Q: What is the target, and where does the binder sit on it?

A: It is a bacterial carrier domain-containing protein, possibly just one domain of it. A nanobody is modelled against a mostly helical surface that mixes hydrophobic and acidic side chains. All structures and outcomes here are computed predictions, not measurements.

Q: The target sequence is: MELTKKLALLEETLDTDEGALNPETVLDDMESWDSLAMLSLIAMLDEEFGKTISGKELKSLKTVADILGYME

The starting nanobody is: QVQLQESGGGLVQPGGSLRLSCAASGSILSKYLVGWYRQVPGKERELVATIFRETITYFADSARGRFTISRGNAKNTVYLQMNNLKPEDTAVYYCWSGSYRRRSEATWGQGTQVTVSS

How do they meet?

A: Numbering is sequential along each chain, with no antibody scheme. The nanobody's Leu33 in CDR1, and Thr50 and Tyr58 in CDR2, gather around target Leu39. Its Arg53 pairs with target Asp46 and Glu47, while CDR3 reaches target Glu12, Met44 and Glu48. Each mutant edits the current lead, the best nanobody so far.

Q: Is the R102S mutant predicted to bind more strongly than the starting design?

A: No, about equally, so the edit is dropped. Neither arginine nor serine at this CDR3 position keeps a steady contact with the target.

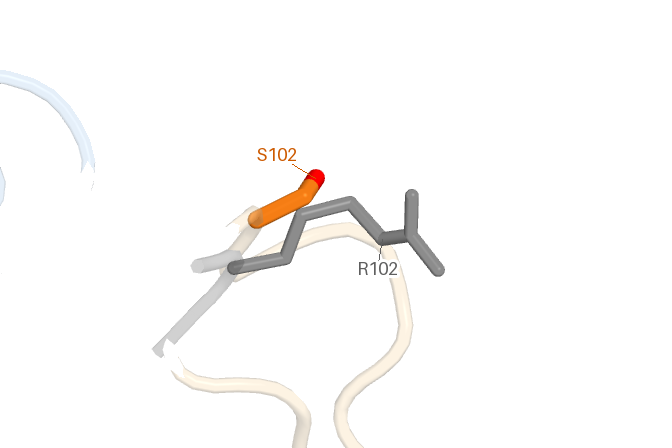
R102S, with the old side chain gray and the new one orange; target residues, blue in close-ups, are too distant to appear here. In every panel, a dashed line is a polar contact in that particular model; the text counts only contacts that most of the models share.

Q: If we make Y100S, do we lose predicted affinity?

A: Yes, it falls, and Tyr100 stays. This CDR3 ring lies against target Ser40, Ala43, Met44 and Glu47 and hydrogen-bonds to Glu48. The serine mutant has no reliable pose, probably because so short a side chain cannot cover that surface.

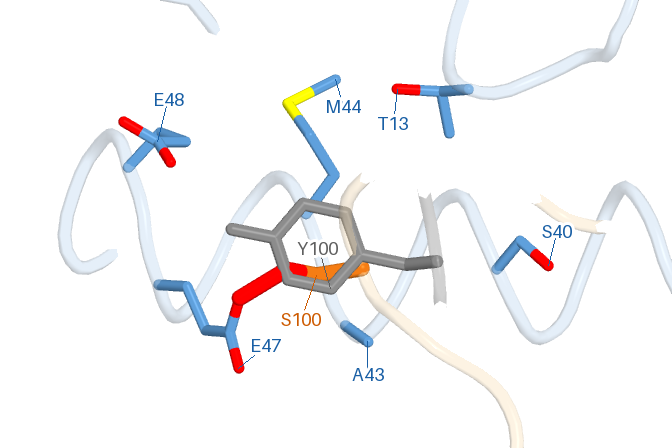
Y100S beside target Ser40, Ala43, Met44, Glu47 and Glu48.

Q: Do F52L, Y100K and R101K together weaken predicted binding?

A: No, it is about unchanged, and none is kept. Leu52 in CDR2 trades target Ala43 and Glu47 for Asp46, Lys100 retains only target Glu47, and Lys101 loses the salt bridges to target Glu12 and Glu48. New contacts from the nanobody's Tyr37 to target Ser35, Leu36 and Leu39 may compensate.

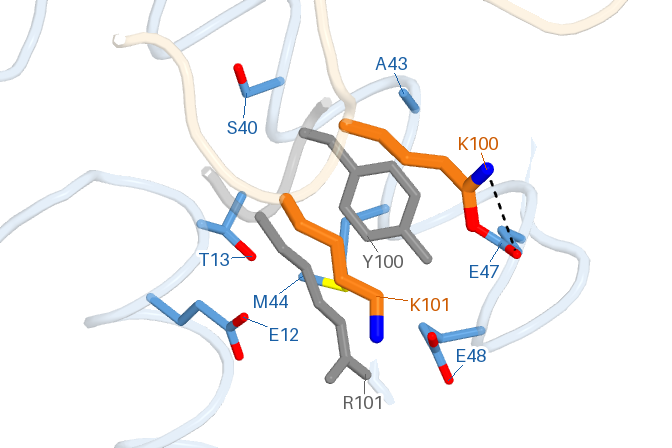
Y100K and R101K beside target Glu12, Met44, Glu47 and Glu48.

Q: What would you expect K31R, L33I and F52W to do to binding?

A: Probably nothing, so the current lead stands. Arg31 only grazes target Glu47, which Lys31 rests against. Ile33 keeps leucine's contacts with target Leu39, Ser40 and Ala43, and Trp52 swaps packing against target Glu47 for a hydrogen bond to Asp46.

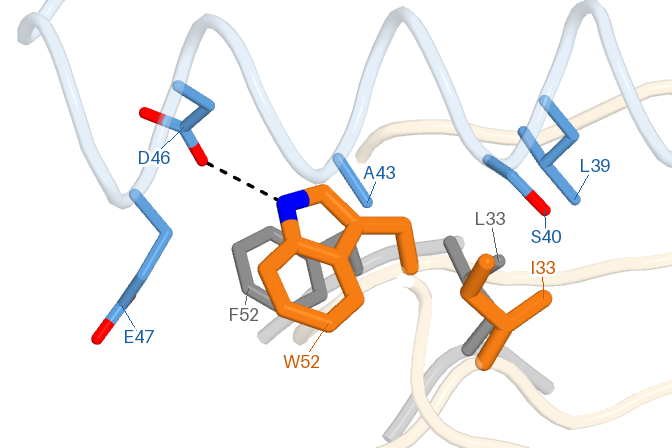
L33I and F52W beside target Leu39, Ala43, Asp46 and Glu47.

Q: Is the Y100Q mutant a stronger predicted binder than the current lead?

A: No, weaker, and it is set aside. It has no dependable pose. Glutamine is longer than serine and can hydrogen-bond, but it presumably cannot replace the broad ring lying across target Ala43 and Met44.

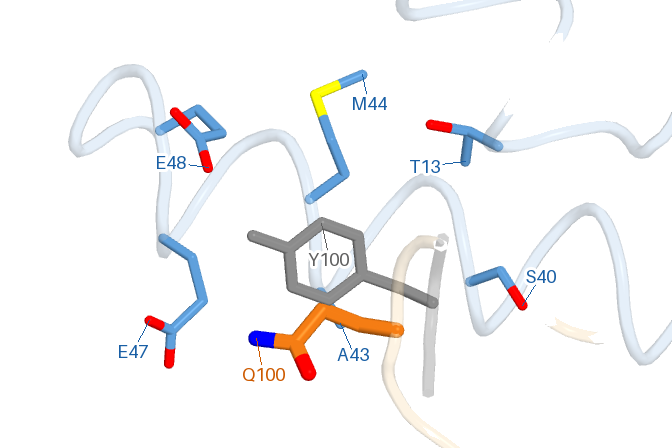
Y100Q beside target Ser40, Ala43, Met44, Glu47 and Glu48.

Q: Does Y58H cost us predicted affinity?

A: No, affinity is kept, though without a gain Tyr58 stays. Histidine still touches target Leu39 and exchanges Gly55 for Ser35, so a smaller ring seems adequate. Elsewhere, the nanobody's Arg103 loses its salt bridge to target Asp34.

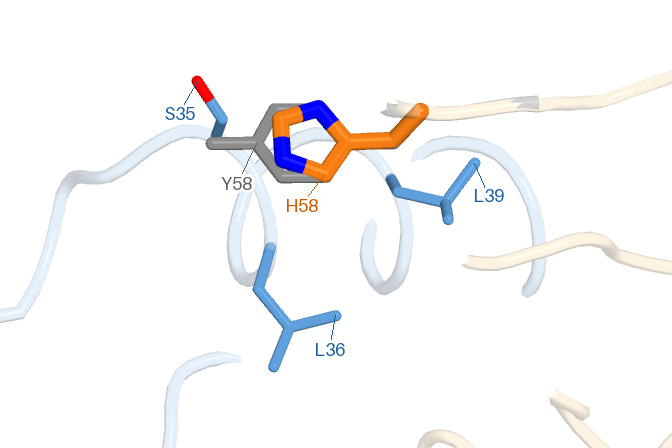
Y58H beside target Ser35, Leu36 and Leu39, with the old binder laid onto the new pose.

Q: Do F52Y and Y100W make this a weaker predicted binder?

A: No, a stronger one, which becomes the current lead. The pose shifts. Tyr52 meets target Ile42, Ala43 and Asp46 and hydrogen-bonds to Asp46, as a phenylalanine side chain cannot. Trp100 covers the old tyrosine's patch, without its hydrogen bond, and extends to target Leu9, Glu12 and Thr13. Both the added hydroxyl and the larger ring could help, and their effects cannot be separated.

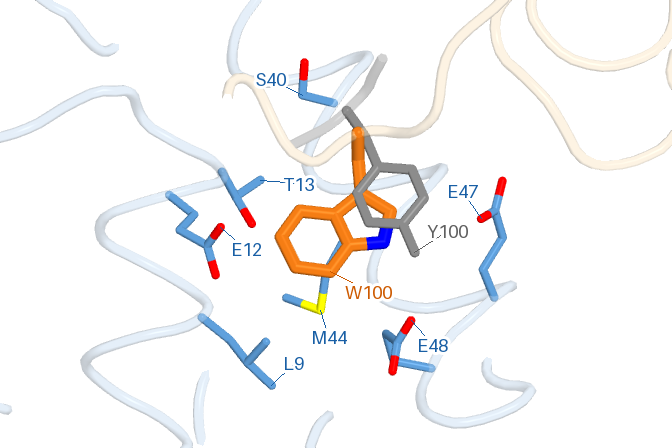
Y100W beside target Leu9, Glu12, Thr13, Met44 and Glu48.

Q: What do you expect from R102S on this new lead?

A: Probably weaker binding, so Arg102 stays. Arginine now lies against target Asp15 and Leu36. Serine loses both contacts, and the pose shifts again. An edit that is harmless in one pose can apparently be costly in another.

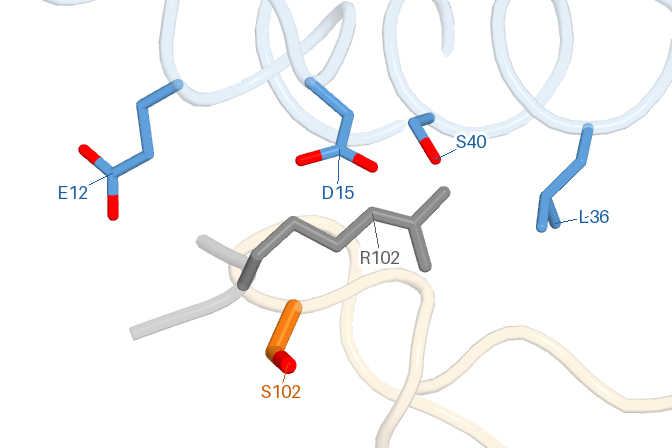
R102S beside target Glu12, Asp15, Leu36 and Ser40.

Q: Is the mutant with L33T, R53N and Y58W predicted to be stronger?

A: No, weaker, and all three are dropped. In the current lead, Leu33 touches target Leu39, Arg53 pairs with target Asp46, and Tyr58 meets target Ser35 and Leu36. The mutant cannot be placed with confidence, so lost packing, lost charge and added bulk all remain possible causes.

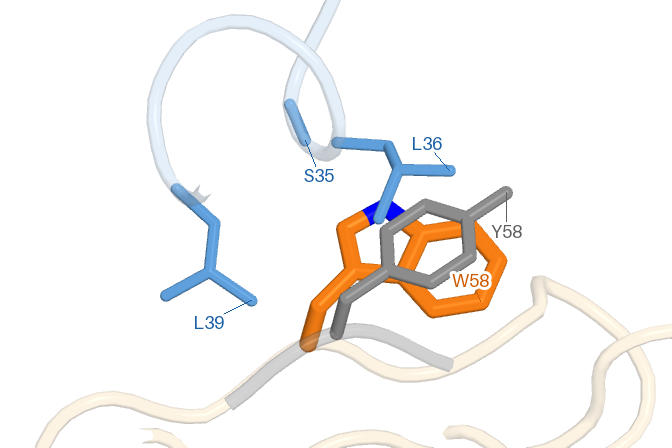
Y58W beside target Ser35, Leu36 and Leu39.

Q: If we make R101S and R102S, does predicted affinity fall?

A: Yes, it falls, and the current lead stands. Arg101 forms a salt bridge with target Glu12, and Arg102 contacts target Asp15 and Leu36. Without them no trustworthy pose emerges, perhaps because CDR3 loses too much of its hold on this acidic area.

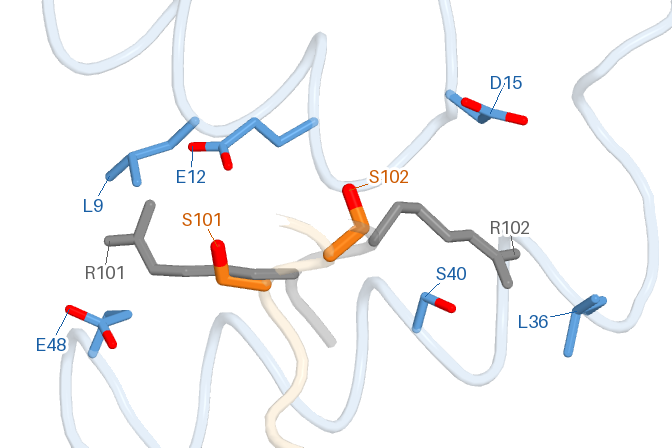
R101S and R102S near target Glu12, Asp15 and Leu36, with the mutant laid onto the earlier design's pose.

Q: Do G98R, S99H and R102S weaken modelled binding?

A: No, they strengthen it, and all three carry forward. Arg98 hydrogen-bonds to target Ser40, where glycine has no lasting contact. His99 turns a faint touch on target Glu47 into a hydrogen bond, and the nanobody's Trp100 bonds to it too. Ser102 again gives up target Asp15 and Leu36, a loss that the new CDR3 bonds plausibly outweigh.

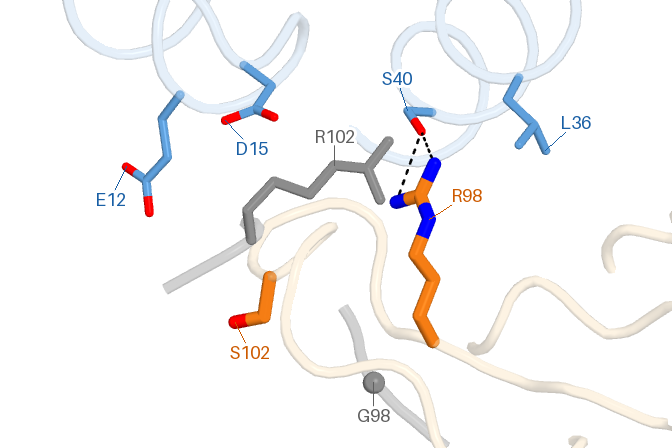
G98R and R102S beside target Glu12, Asp15, Leu36 and Ser40.

Q: What should L33T do to the strength of binding?

A: Probably weaken it, so Leu33 stays. The shorter, more polar threonine loses target Leu39, as does the nanobody's Tyr58. Leucine seems to hold a small hydrophobic cluster together.

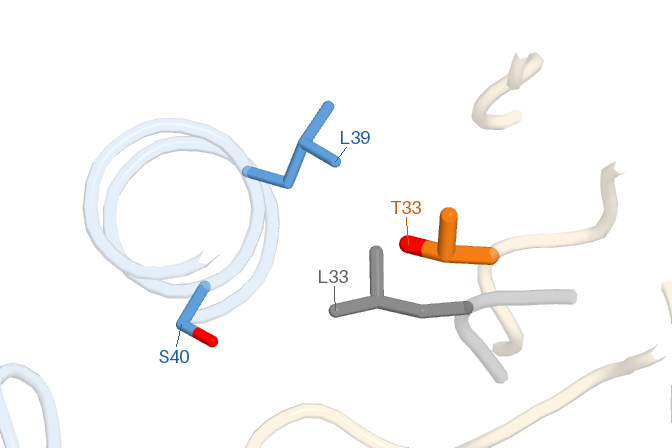
L33T beside target Leu39 and Ser40.

Q: Is the R101F mutant expected to bind more strongly than the current lead?

A: No, more weakly, and it is discarded. Phenylalanine still touches target Glu12 but cannot form arginine's salt bridge. A bulky nonpolar ring is probably a poor neighbour for that carboxylate.

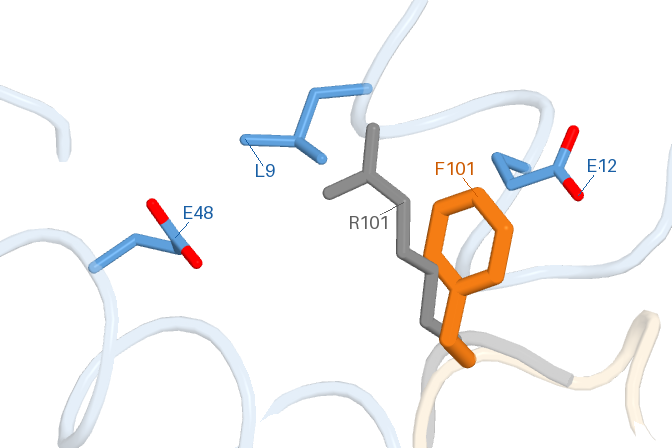
R101F beside target Leu9, Glu12 and Glu48.

Q: With L33I, Y52D and Y58T, do we lose predicted affinity?

A: Yes, it falls sharply, with no reliable pose, and none is kept. Leu33 and Tyr58 both contact target Leu39, while Tyr52 covers target Ile42 and Ala43 and bonds to Asp46. Removing two rings and putting a negative charge near target Asp46 could each contribute.

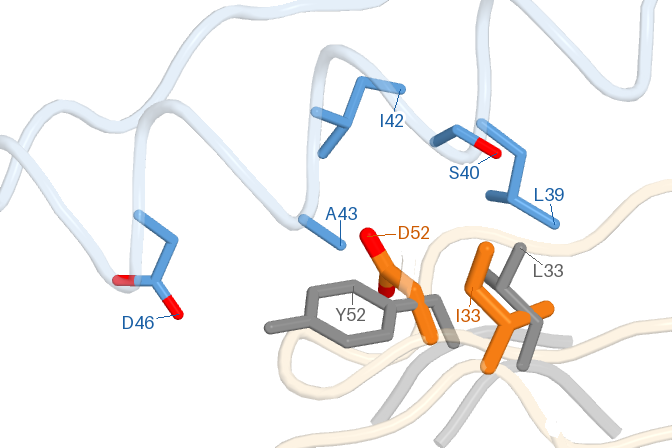
L33I and Y52D beside target Leu39, Ile42, Ala43 and Asp46.

Q: Do Y58F, R98Y and R101M make a weaker predicted binder?

A: Yes, weaker, so the current lead holds. Phe58 keeps target Leu39 but loses Ser35. Tyr98 preserves the hydrogen bond to target Ser40 and adds Leu36, and Met101 touches target Glu12 without a salt bridge. Shedding two positive charges near an acidic surface may matter, but no single edit can be blamed.

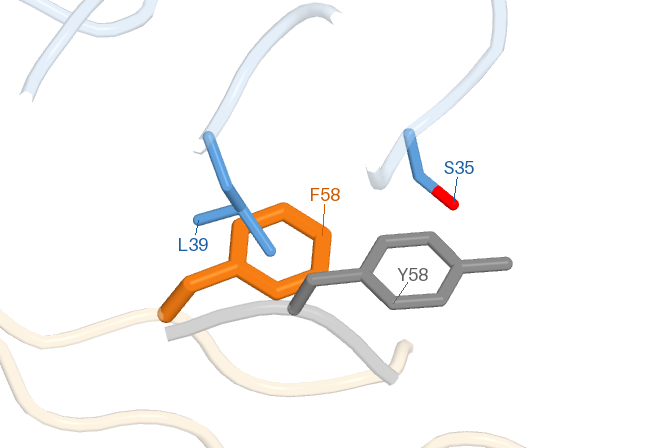
Y58F beside target Ser35 and Leu39.

Q: What would you expect from R101S alone?

A: Probably stronger binding, and this becomes the current lead. Serine replaces the salt bridge to target Glu12 with a hydrogen bond, and the nanobody's Trp100 and Arg103 now also rest against that glutamate. A small polar residue may let the loop settle closer. Serines at both 101 and 102 fare worse in the earlier mutant lacking Arg98 and His99, so the benefit seems to depend on the rest of the loop.

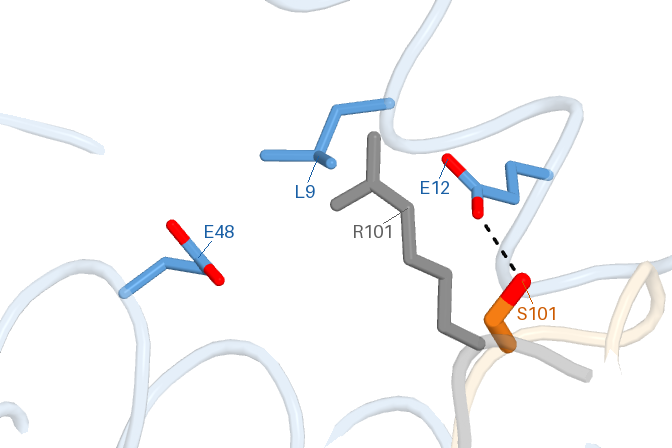
R101S beside target Leu9, Glu12 and Glu48.

Q: Is the K31G mutant a stronger predicted binder?

A: Yes, stronger, and it takes over as the current lead. Lys31 in CDR1 lies against target Glu47, whereas glycine only brushes target Ala43 and Glu47. These contacts do not explain the gain.

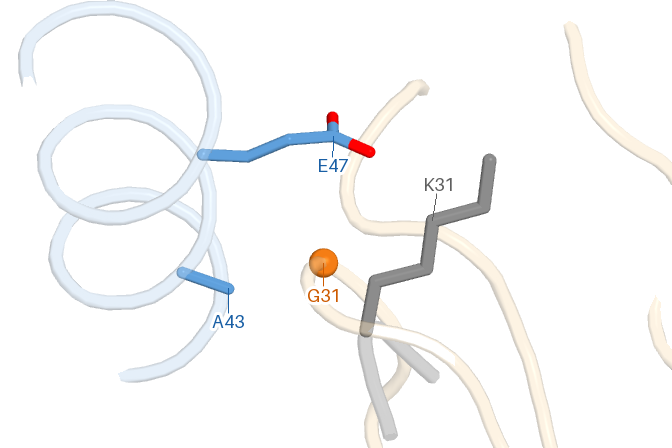
K31G beside target Ala43 and Glu47.

Q: If we make R53Y, S101M and S102N, is predicted affinity lost?

A: Yes, a great deal, and the edits are dropped. Tyr53 loses the salt bridge to target Asp46, and Met101 scarcely reaches target Glu12. In the current lead, Ser102 hydrogen-bonds to the backbone of target Glu12 and touches Asp15, but Asn102 does neither. The nanobody's Trp100 and Arg103 also leave target Glu12, suggesting that larger residues spoil the loop's close fit.

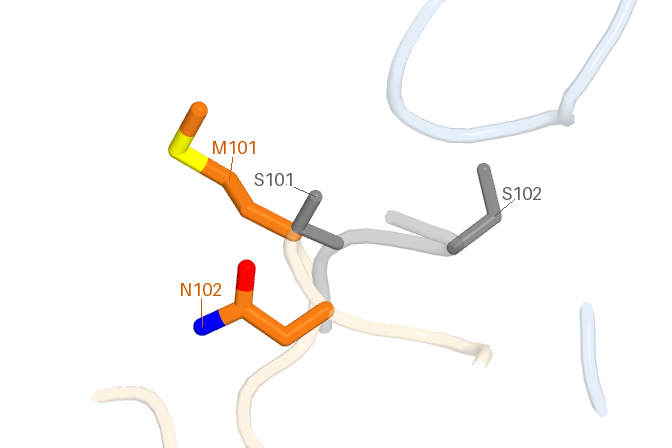
S101M and S102N, with the old binder laid onto the new pose and no target residue near enough to draw.

Q: Do Y32L and T50Y weaken predicted binding?

A: No, it is about unchanged, and neither is kept. Position 32 in CDR1 has no steady target contact either way. Tyr50 keeps target Leu39 and adds Leu36, but the extra contact brings no clear benefit.

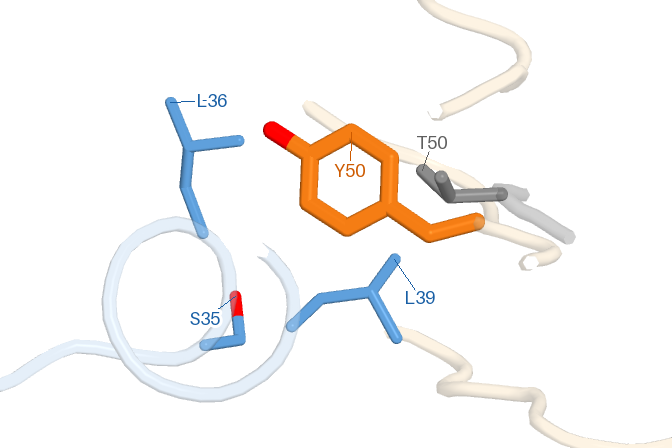
T50Y beside target Ser35, Leu36 and Leu39.

Q: Which design is best overall?

A: The one carrying K31G, F52Y, G98R, S99H, Y100W, R101S and R102S. It is predicted to bind far better than the start, with moderate confidence in its modelled interface.

Its sequence is: QVQLQESGGGLVQPGGSLRLSCAASGSILSGYLVGWYRQVPGKERELVATIYRETITYFADSARGRFTISRGNAKNTVYLQMNNLKPEDTAVYYCWSRHWSSRSEATWGQGTQVTVSS

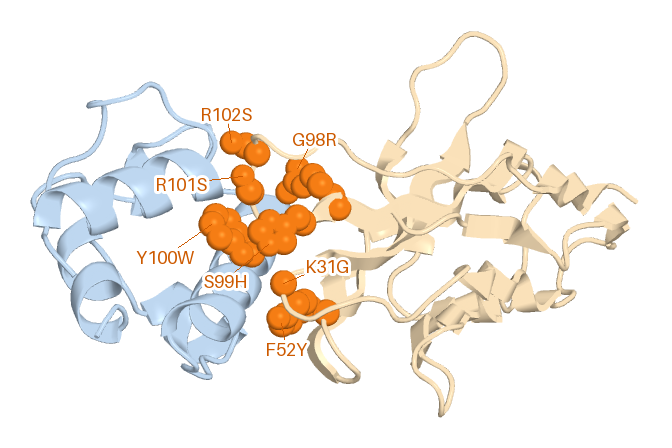
The whole final complex, with the target pale blue, the binder pale orange and side chains that differ from the start as orange spheres.

Q: What does this target want from a binder?

A: The predictions favor a large aromatic at nanobody position 100, where tryptophan spans target Leu9, Thr13, Ala43 and Met44. They favor leucine at 33 and a ring at 58 against target Leu39. Tyr52 and Arg53 supply polar partners for target Asp46, as Arg98 and His99 do for target Ser40 and Glu47, although none of these four is tested alone. With that loop in place, serines at 101 and 102 fit closely around target Glu12. Glycine is favored at 31, for unclear reasons.

The predictions disfavor serine or glutamine at 100, threonine at 33 and phenylalanine at 101. The largest losses come from combined edits that strip the rings from 52 and 58, or that remove Arg53 while enlarging 101 and 102. Despite the target's many acidic residues, positive charge is not favored everywhere: the choice between arginine and serine at 101 and 102 appears to depend on the surrounding loop and its pose.